The target is a DUF4326 domain-containing protein, and the sequence used here may be one domain of it. The site is mostly loops, with some helix and strand, and mixes hydrophobic side chains and glycines with lysines and arginines.

Target sequence: MTAVVNKHTHIKTPNDTYIGRGGKWGNPFVIGKDGDRNEVVRKYRCMITANDKLLADIHELKGRNLVCFCAPKLCHGDILKELADRS

The binder is an antibody Fv, starting from: VH: QVQLVQSGAEVKKPGASVKVSCKASGYSFDWQFFHWVRQAPGQGLEWMGRILTDDGETKYAPRLQDRVTMTRDTSTSTVYMELSSLRSEDTAVYYCARDDYDDEESDGPMLYWGQGTTVTVSS VL: DVVMTQSPLSLPVTLGQPASISCKSSQSLQLFPNYHMLNWFQQRPGQSPRRLIYKASNLDSGVPDRFSGSGSGTDFTLKISRVEAEDVGVYYCMQSNYEGDTFGQGTRLEIK

Predicted complex (target, then binder):
Amino acid sequence: MTAVVNKHTHIKTPNDTYIGRGGKWGNPFVIGKDGDRNEVVRKYRCMITANDKLLADIHELKGRNLVCFCAPKLCHGDILKELADRS
Amino acid sequence: QVQLVQSGAEVKKPGASVKVSCKASGYSFDWQFFHWVRQAPGQGLEWMGRILTDDGETKYAPRLQDRVTMTRDTSTSTVYMELSSLRSEDTAVYYCARDDYDDEESDGPMLYWGQGTTVTVSS
Amino acid sequence: DVVMTQSPLSLPVTLGQPASISCKSSQSLQLFPNYHMLNWFQQRPGQSPRRLIYKASNLDSGVPDRFSGSGSGTDFTLKISRVEAEDVGVYYCMQSNYEGDTFGQGTRLEIK
Repeated sequence: MTAVVNKHTHIKTPNDTYIGRGGKWGNPFVIGKDGDRNEVVRKYRCMITANDKLLADIHELKGRNLVCFCAPKLCHGDILKELADRS
Repeated sequence: QVQLVQSGAEVKKPGASVKVSCKASGYSFDWQFFHWVRQAPGQGLEWMGRILTDDGETKYAPRLQDRVTMTRDTSTSTVYMELSSLRSEDTAVYYCARDDYDDEESDGPMLYWGQGTTVTVSS
Repeated sequence: DVVMTQSPLSLPVTLGQPASISCKSSQSLQLFPNYHMLNWFQQRPGQSPRRLIYKASNLDSGVPDRFSGSGSGTDFTLKISRVEAEDVGVYYCMQSNYEGDTFGQGTRLEIK
């Protein structure tokens, strides 16, 4: 089962994948500048679903711990988990 | 306050290797991208590669991928760049730089820079 | 590989006058409408580089507002509305994607 975990509280495992900024799966949108949390996550969904190359690789995330800054708050990791679990 | 402190200047002969260190302080070391960028005398900046501190995953510039190795030591909050088979054209100042991903007001690559390490390759 | 091309490479400017630096990429840097993987750095003489602008147009904290970035796709511009003596140095654009980064050649800004 794919999970979204917070890098500050998560105990590191070999099954972890970084999804934060600077990486392949990072969220380029910033809360406050690009909207509130809901708007930022919606923008991320729009971006990722329009990116055929990233979508082709989404299966790489299936069953992994997606390490982010934001969990358990709503974040782009929730979009990635949804897409990965469907793949 | 994030600080990146690099190891001291080095003089090497052609064919040798050099290993430059970059110690990070004032911030969490985990899950951070560190880059190495070099600058030959009178020349521009050349990106060499990056490392993600937690899993050690690297991406190297294609021109250097056969000679460069980047590593990290999480226990000392230090990243390393090793360049082998040195040539005179590798004479440069070598910088480490860290991305900024913990601050919602700042977002992007290479916000924090080390002071640079001069490596001189001479016969 | 993404190639980044700056012009001019040398930019002599009179104090108080505007300056403009062009940066062109061999590939689109647009990830999403209004989001471009383009950054600007300043290197003053004898110093490490300093980031000025990220995502094409976002000024970093502590950067004077006389600096601005604009552009989209493959064509980007850094502008200084009024050049000051402290602005002397070399300016680099840089593309940043998850496959690797690429700097432009640099533009040397000098006071004439």

Residues are numbered sequentially along each chain, and binder residues are marked heavy or light. All structures and binding effects described here are computed, not measured.

## Step 1: heavy F33L

Heavy F33L likely makes a far looser binder than the starting design, our first lead. Heavy Phe33, in CDR-H1, lies against target Tyr18, Gly22 and Gly23, whereas the leucine variant cannot be placed reliably. Glycines leave their backbone exposed, and a flat ring probably covers it better than a branched side chain.

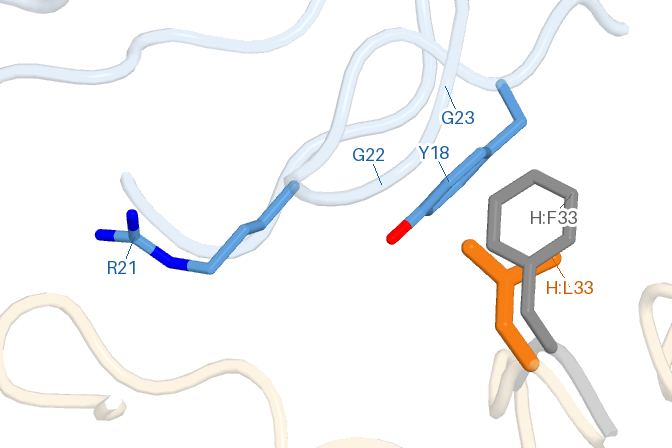
Heavy F33L, with the old side chain gray, the new one orange, and target Tyr18, Arg21, Gly22 and Gly23 blue. Dashes in these pictures mark polar contacts in a single prediction; the discussion ignores those that don't recur across predictions.

## Step 2: heavy W31Y

Checked in silico, heavy W31Y looks like a downgrade from the current lead. Heavy Trp31, also in CDR-H1, rests on target Lys7, Tyr18 and Val67. Tyrosine gives no dependable bound model, which suggests that a smaller aromatic cannot span this patch.

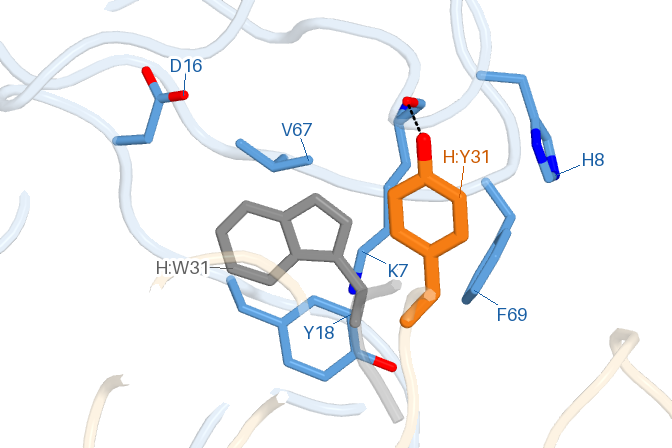
Heavy W31Y near target Lys7, Tyr18 and Val67.

## Step 3: heavy F33N

With heavy F33N in place, the antibody is predicted to bind worse. Its placement becomes uncertain, but a small polar amide is presumably a poor replacement for the ring against target Tyr18, Gly22 and Gly23.

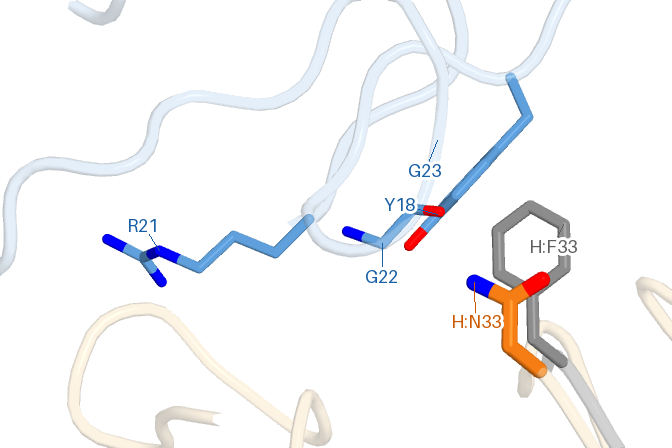
Heavy F33N beside target Tyr18, Gly22 and Gly23.

## Step 4: light Y98D

The light Y98D variant is computed to bind more weakly than the current lead. Light Tyr98, in CDR-L3, covers target Gly23 and Lys24. Aspartate might seem a natural partner for that lysine, but no clear binding arrangement emerges, so packing may matter more here than charge.

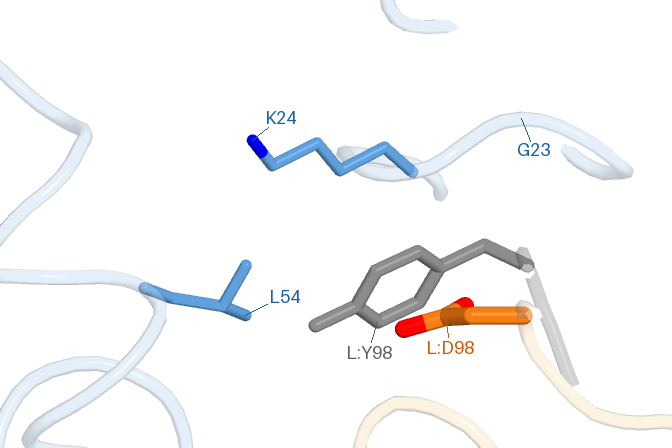
Light Y98D with target Gly23, Lys24 and Leu54.

## Step 5: heavy W31Q

Heavy W31Q is expected to loosen binding. The variant has no trustworthy modelled position. Glutamine can donate a hydrogen bond as tryptophan can, but probably lacks the surface to cover target Lys7, Tyr18 and Val67.

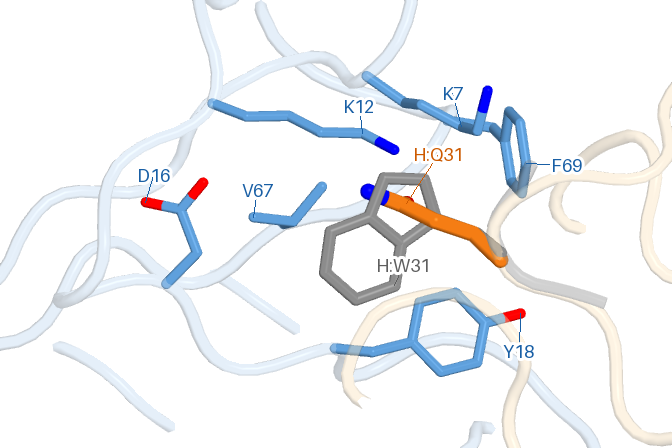
Heavy W31Q among target Lys7, Lys12, Tyr18 and Val67.

## Step 6: heavy D55I

In the model, heavy D55I looks like an upgrade, and it becomes the current lead. Neither residue at this CDR-H2 position holds a steady contact with the target. Elsewhere, heavy Asp107 loses its salt bridge to target Arg21, and light Lys55 loses both its salt bridge to target Asp34 and its hydrogen bond to the target Pro28 backbone. The contacts do not explain the gain.

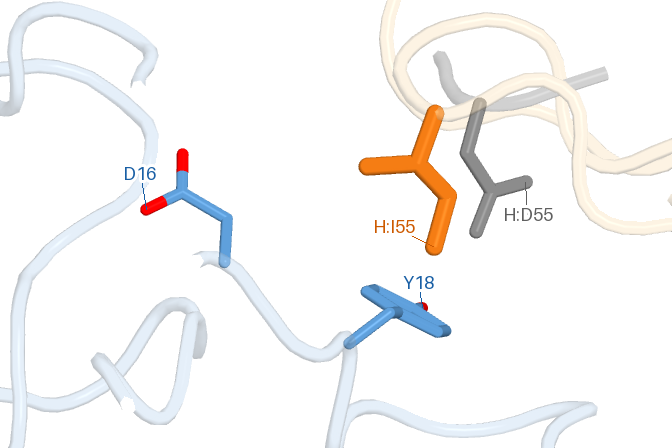
Heavy D55I with target Asp16 and Tyr18.

## Step 7: light Y98Q

With light Y98Q, predicted binding is worse than the new lead's. Glutamine still meets target Lys24 but gives up the tyrosine's contact with target Gly23. Together with the aspartate result, this suggests that the ring's breadth is useful.

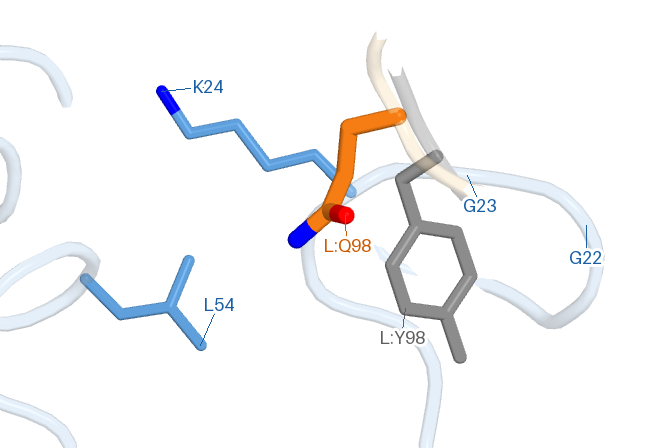
Light Y98Q beside target Gly23 and Lys24.

## Step 8: heavy E104I

Set against the current lead, heavy E104I models as an equivalent binder and is not kept. In CDR-H3, heavy Glu104 leans on target Phe69, while isoleucine only grazes target Arg21 and Val30. A hydrophobic side chain probably earns little unless it is buried.

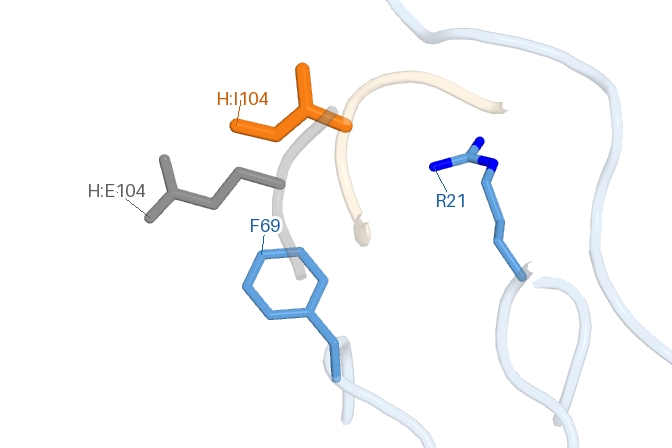
Heavy E104I with target Arg21 and Phe69.

## Step 9: heavy W31E

Heavy W31E is predicted to make a far looser binder. In the current lead, heavy Trp31 contacts target Lys7, Lys12, Tyr18 and Val67; with glutamate, the complex is poorly defined. The nearby lysines apparently cannot compensate for replacing a large ring with a charge beside nonpolar surface.

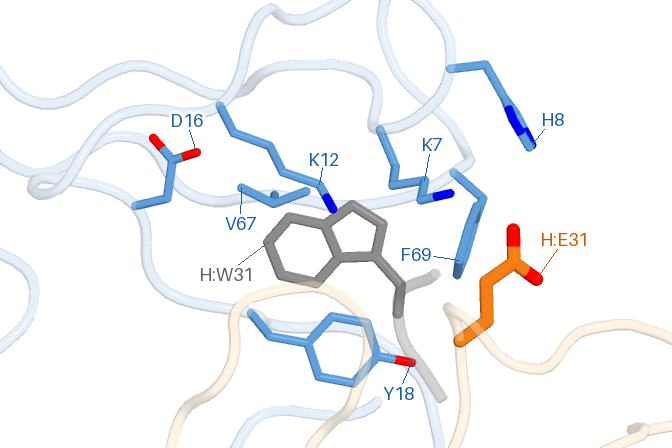
Heavy W31E among target Lys7, Lys12, Tyr18 and Val67.

## Step 10: heavy R50K

Computationally, heavy R50K looks like a wash, and the lead stands. Heavy Arg50, in CDR-H2, hydrogen-bonds to the backbone of target Gly22, which the shorter lysine hardly reaches. Heavy Asp107 regains its salt bridge with target Arg21, perhaps offsetting the loss.

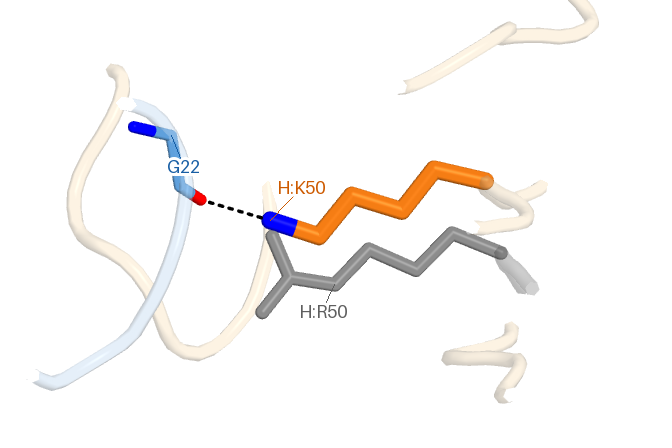
Heavy R50K beside target Gly22.

## Step 11: heavy D103S

With heavy D103S, the antibody is expected to bind about the same, so aspartate stays. This CDR-H3 position trades packing against target Phe69 for a backbone hydrogen bond to target Arg21, plausibly an even exchange.

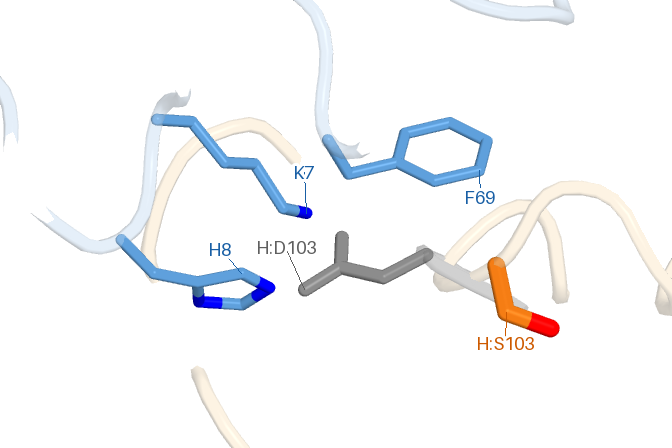
Heavy D103S with target Lys7, His8 and Phe69.

## Step 12: heavy L52I

The heavy L52I variant is a weaker predicted binder than the current lead. Both isomers sit against target Tyr18 from CDR-H2, and light Glu99 even gains a salt bridge with target Lys53. The contacts leave the loss unexplained, though isoleucine's branching close to the backbone may fit less well.

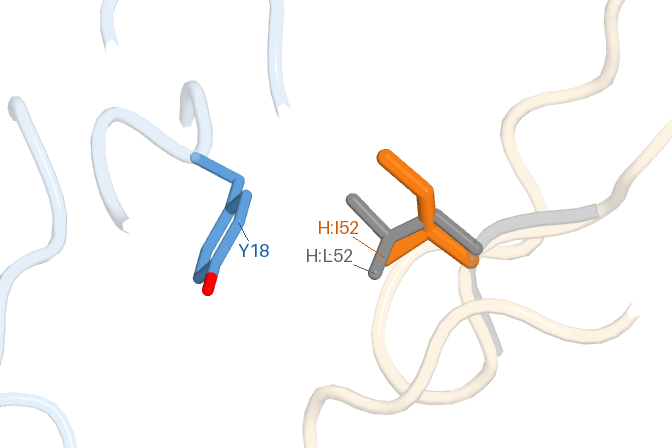
Heavy L52I against target Tyr18.

## Step 13: heavy E105R

Heavy E105R leaves modelled binding neither tighter nor looser and is set aside. Glutamate at this CDR-H3 position brushes target Arg21, and arginine brushes target Arg21 and Val30. Light Lys55 recovers its hydrogen bond to the target Pro28 backbone. Tolerance of a charge reversal suggests a peripheral position.

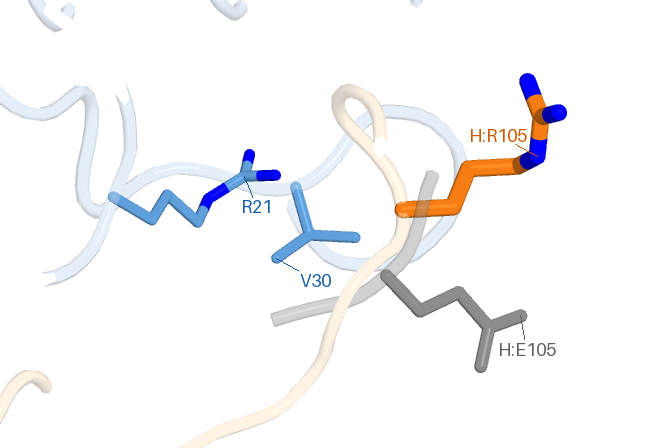
Heavy E105R near target Arg21 and Val30.

## Step 14: heavy D54G

Checked in silico, heavy D54G looks like an upgrade and joins heavy D55I in the current lead. Heavy Asp54, in CDR-H2, lies against target Lys12 and forms a salt bridge with it. Glycine instead makes a backbone hydrogen bond to that lysine, while heavy Asp30 takes over the salt bridge. Glycine's flexibility may let the loop settle more comfortably without sacrificing charge pairing.

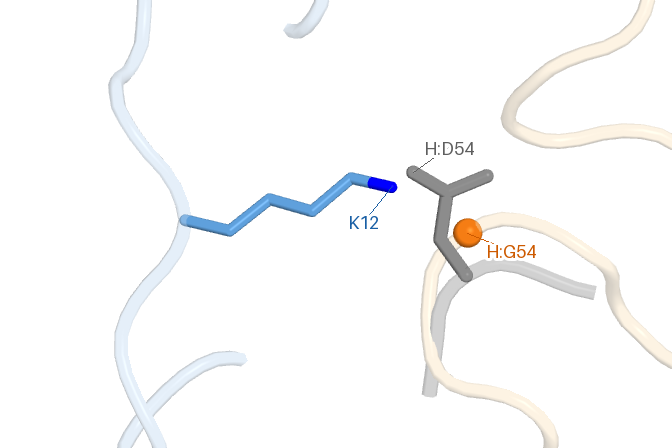
Heavy D54G beside target Lys12.

## Step 15: light Y35L

With light Y35L in place, the antibody is predicted to bind better, and the substitution is carried forward. Light Tyr35, in CDR-L1, contacts target Pro28, whereas leucine reaches target Phe29 as well and may suit this nonpolar patch more closely.

Other shifts could contribute. Heavy Ser106 gains a backbone hydrogen bond to target Arg21, light Phe32 meets target Cys46, and light Tyr54 hydrogen-bonds to target Lys33, although light Leu31 loses contact with target Met47.

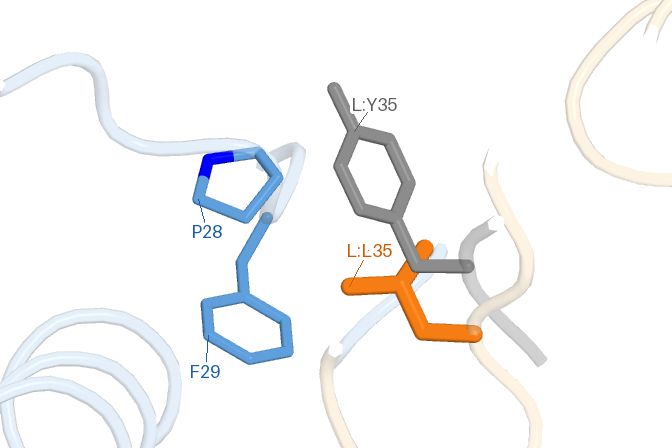
Light Y35L with target Pro28 and Phe29.

## Step 16: heavy F33V

Against this lead, heavy F33V is computed to be a weaker binder. Valine keeps the contact with target Gly22 but loses target Tyr18 and Gly23. As with leucine and asparagine, the likely shortfall is the missing flat ring.

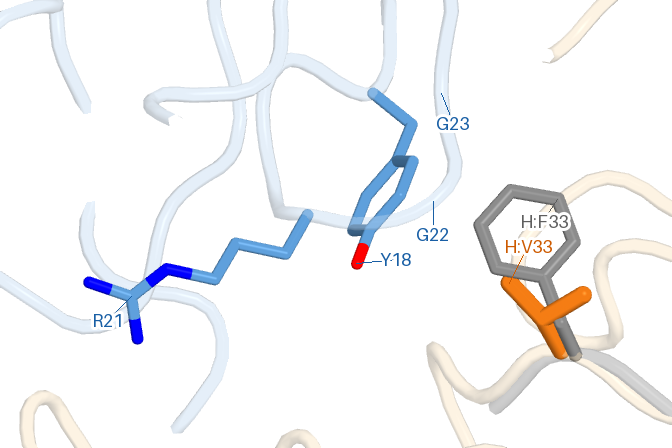
Heavy F33V near target Tyr18, Gly22 and Gly23.

## Step 17: heavy E105W

Heavy E105W is expected neither to tighten nor to loosen binding, and the lead is unchanged. Glutamate skims target Arg21 and Val30, and tryptophan adds only a glancing contact with target Ile31. Even a large ring seems to find little to hold here.

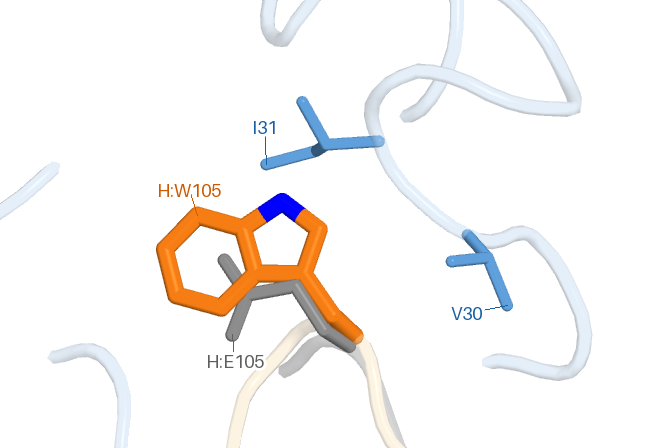
Heavy E105W near target Val30 and Ile31.

## The resulting design

The best design carries heavy D54G/D55I and light Y35L. It is predicted to bind far better than the start, with a confidently modelled interface.

Final sequence: VH: QVQLVQSGAEVKKPGASVKVSCKASGYSFDWQFFHWVRQAPGQGLEWMGRILTGIGETKYAPRLQDRVTMTRDTSTSTVYMELSSLRSEDTAVYYCARDDYDDEESDGPMLYWGQGTTVTVSS VL: DVVMTQSPLSLPVTLGQPASISCKSSQSLQLFPNLHMLNWFQQRPGQSPRRLIYKASNLDSGVPDRFSGSGSGTDFTLKISRVEAEDVGVYYCMQSNYEGDTFGQGTRLEIK

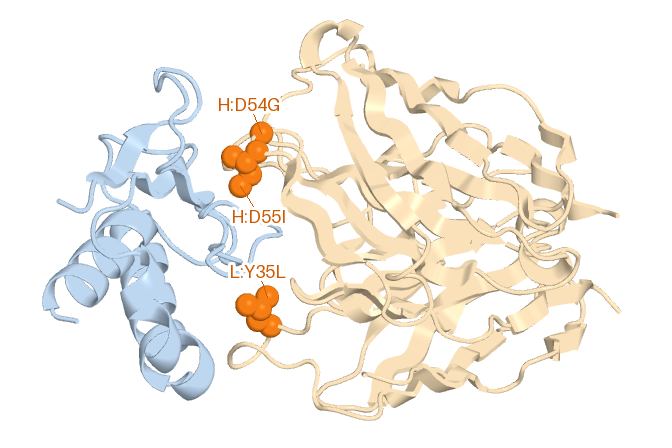
The final complex, with the target pale blue, the binder pale orange, and heavy D54G/D55I and light Y35L as orange spheres.

## What this target wants

The predictions favor broad aromatic side chains at the main packing positions: heavy Trp31 on target Lys7, Lys12, Tyr18 and Val67, heavy Phe33 across target Tyr18, Gly22 and Gly23, and light Tyr98 over target Gly23 and Lys24. Leucine is preferred at heavy 52, against target Tyr18, and at light 35, against target Pro28 and Phe29. Light Leu31 and Phe32 share that second patch, and heavy Tyr101 covers target Arg21 and Gly22, but these binder positions are untested.

In CDR-H2, the predictions favor glycine at heavy 54, with heavy Asp30 pairing with target Lys12, and isoleucine over aspartate at heavy 55, for unclear reasons. The substitutions tried at heavy 50, 103, 104 and 105 make little computed difference. They leave the packing positions as the ones to protect: avoid shrinking the aromatic anchors, swapping heavy Leu52 for isoleucine, or trading a ring for an acid simply because a target lysine is nearby.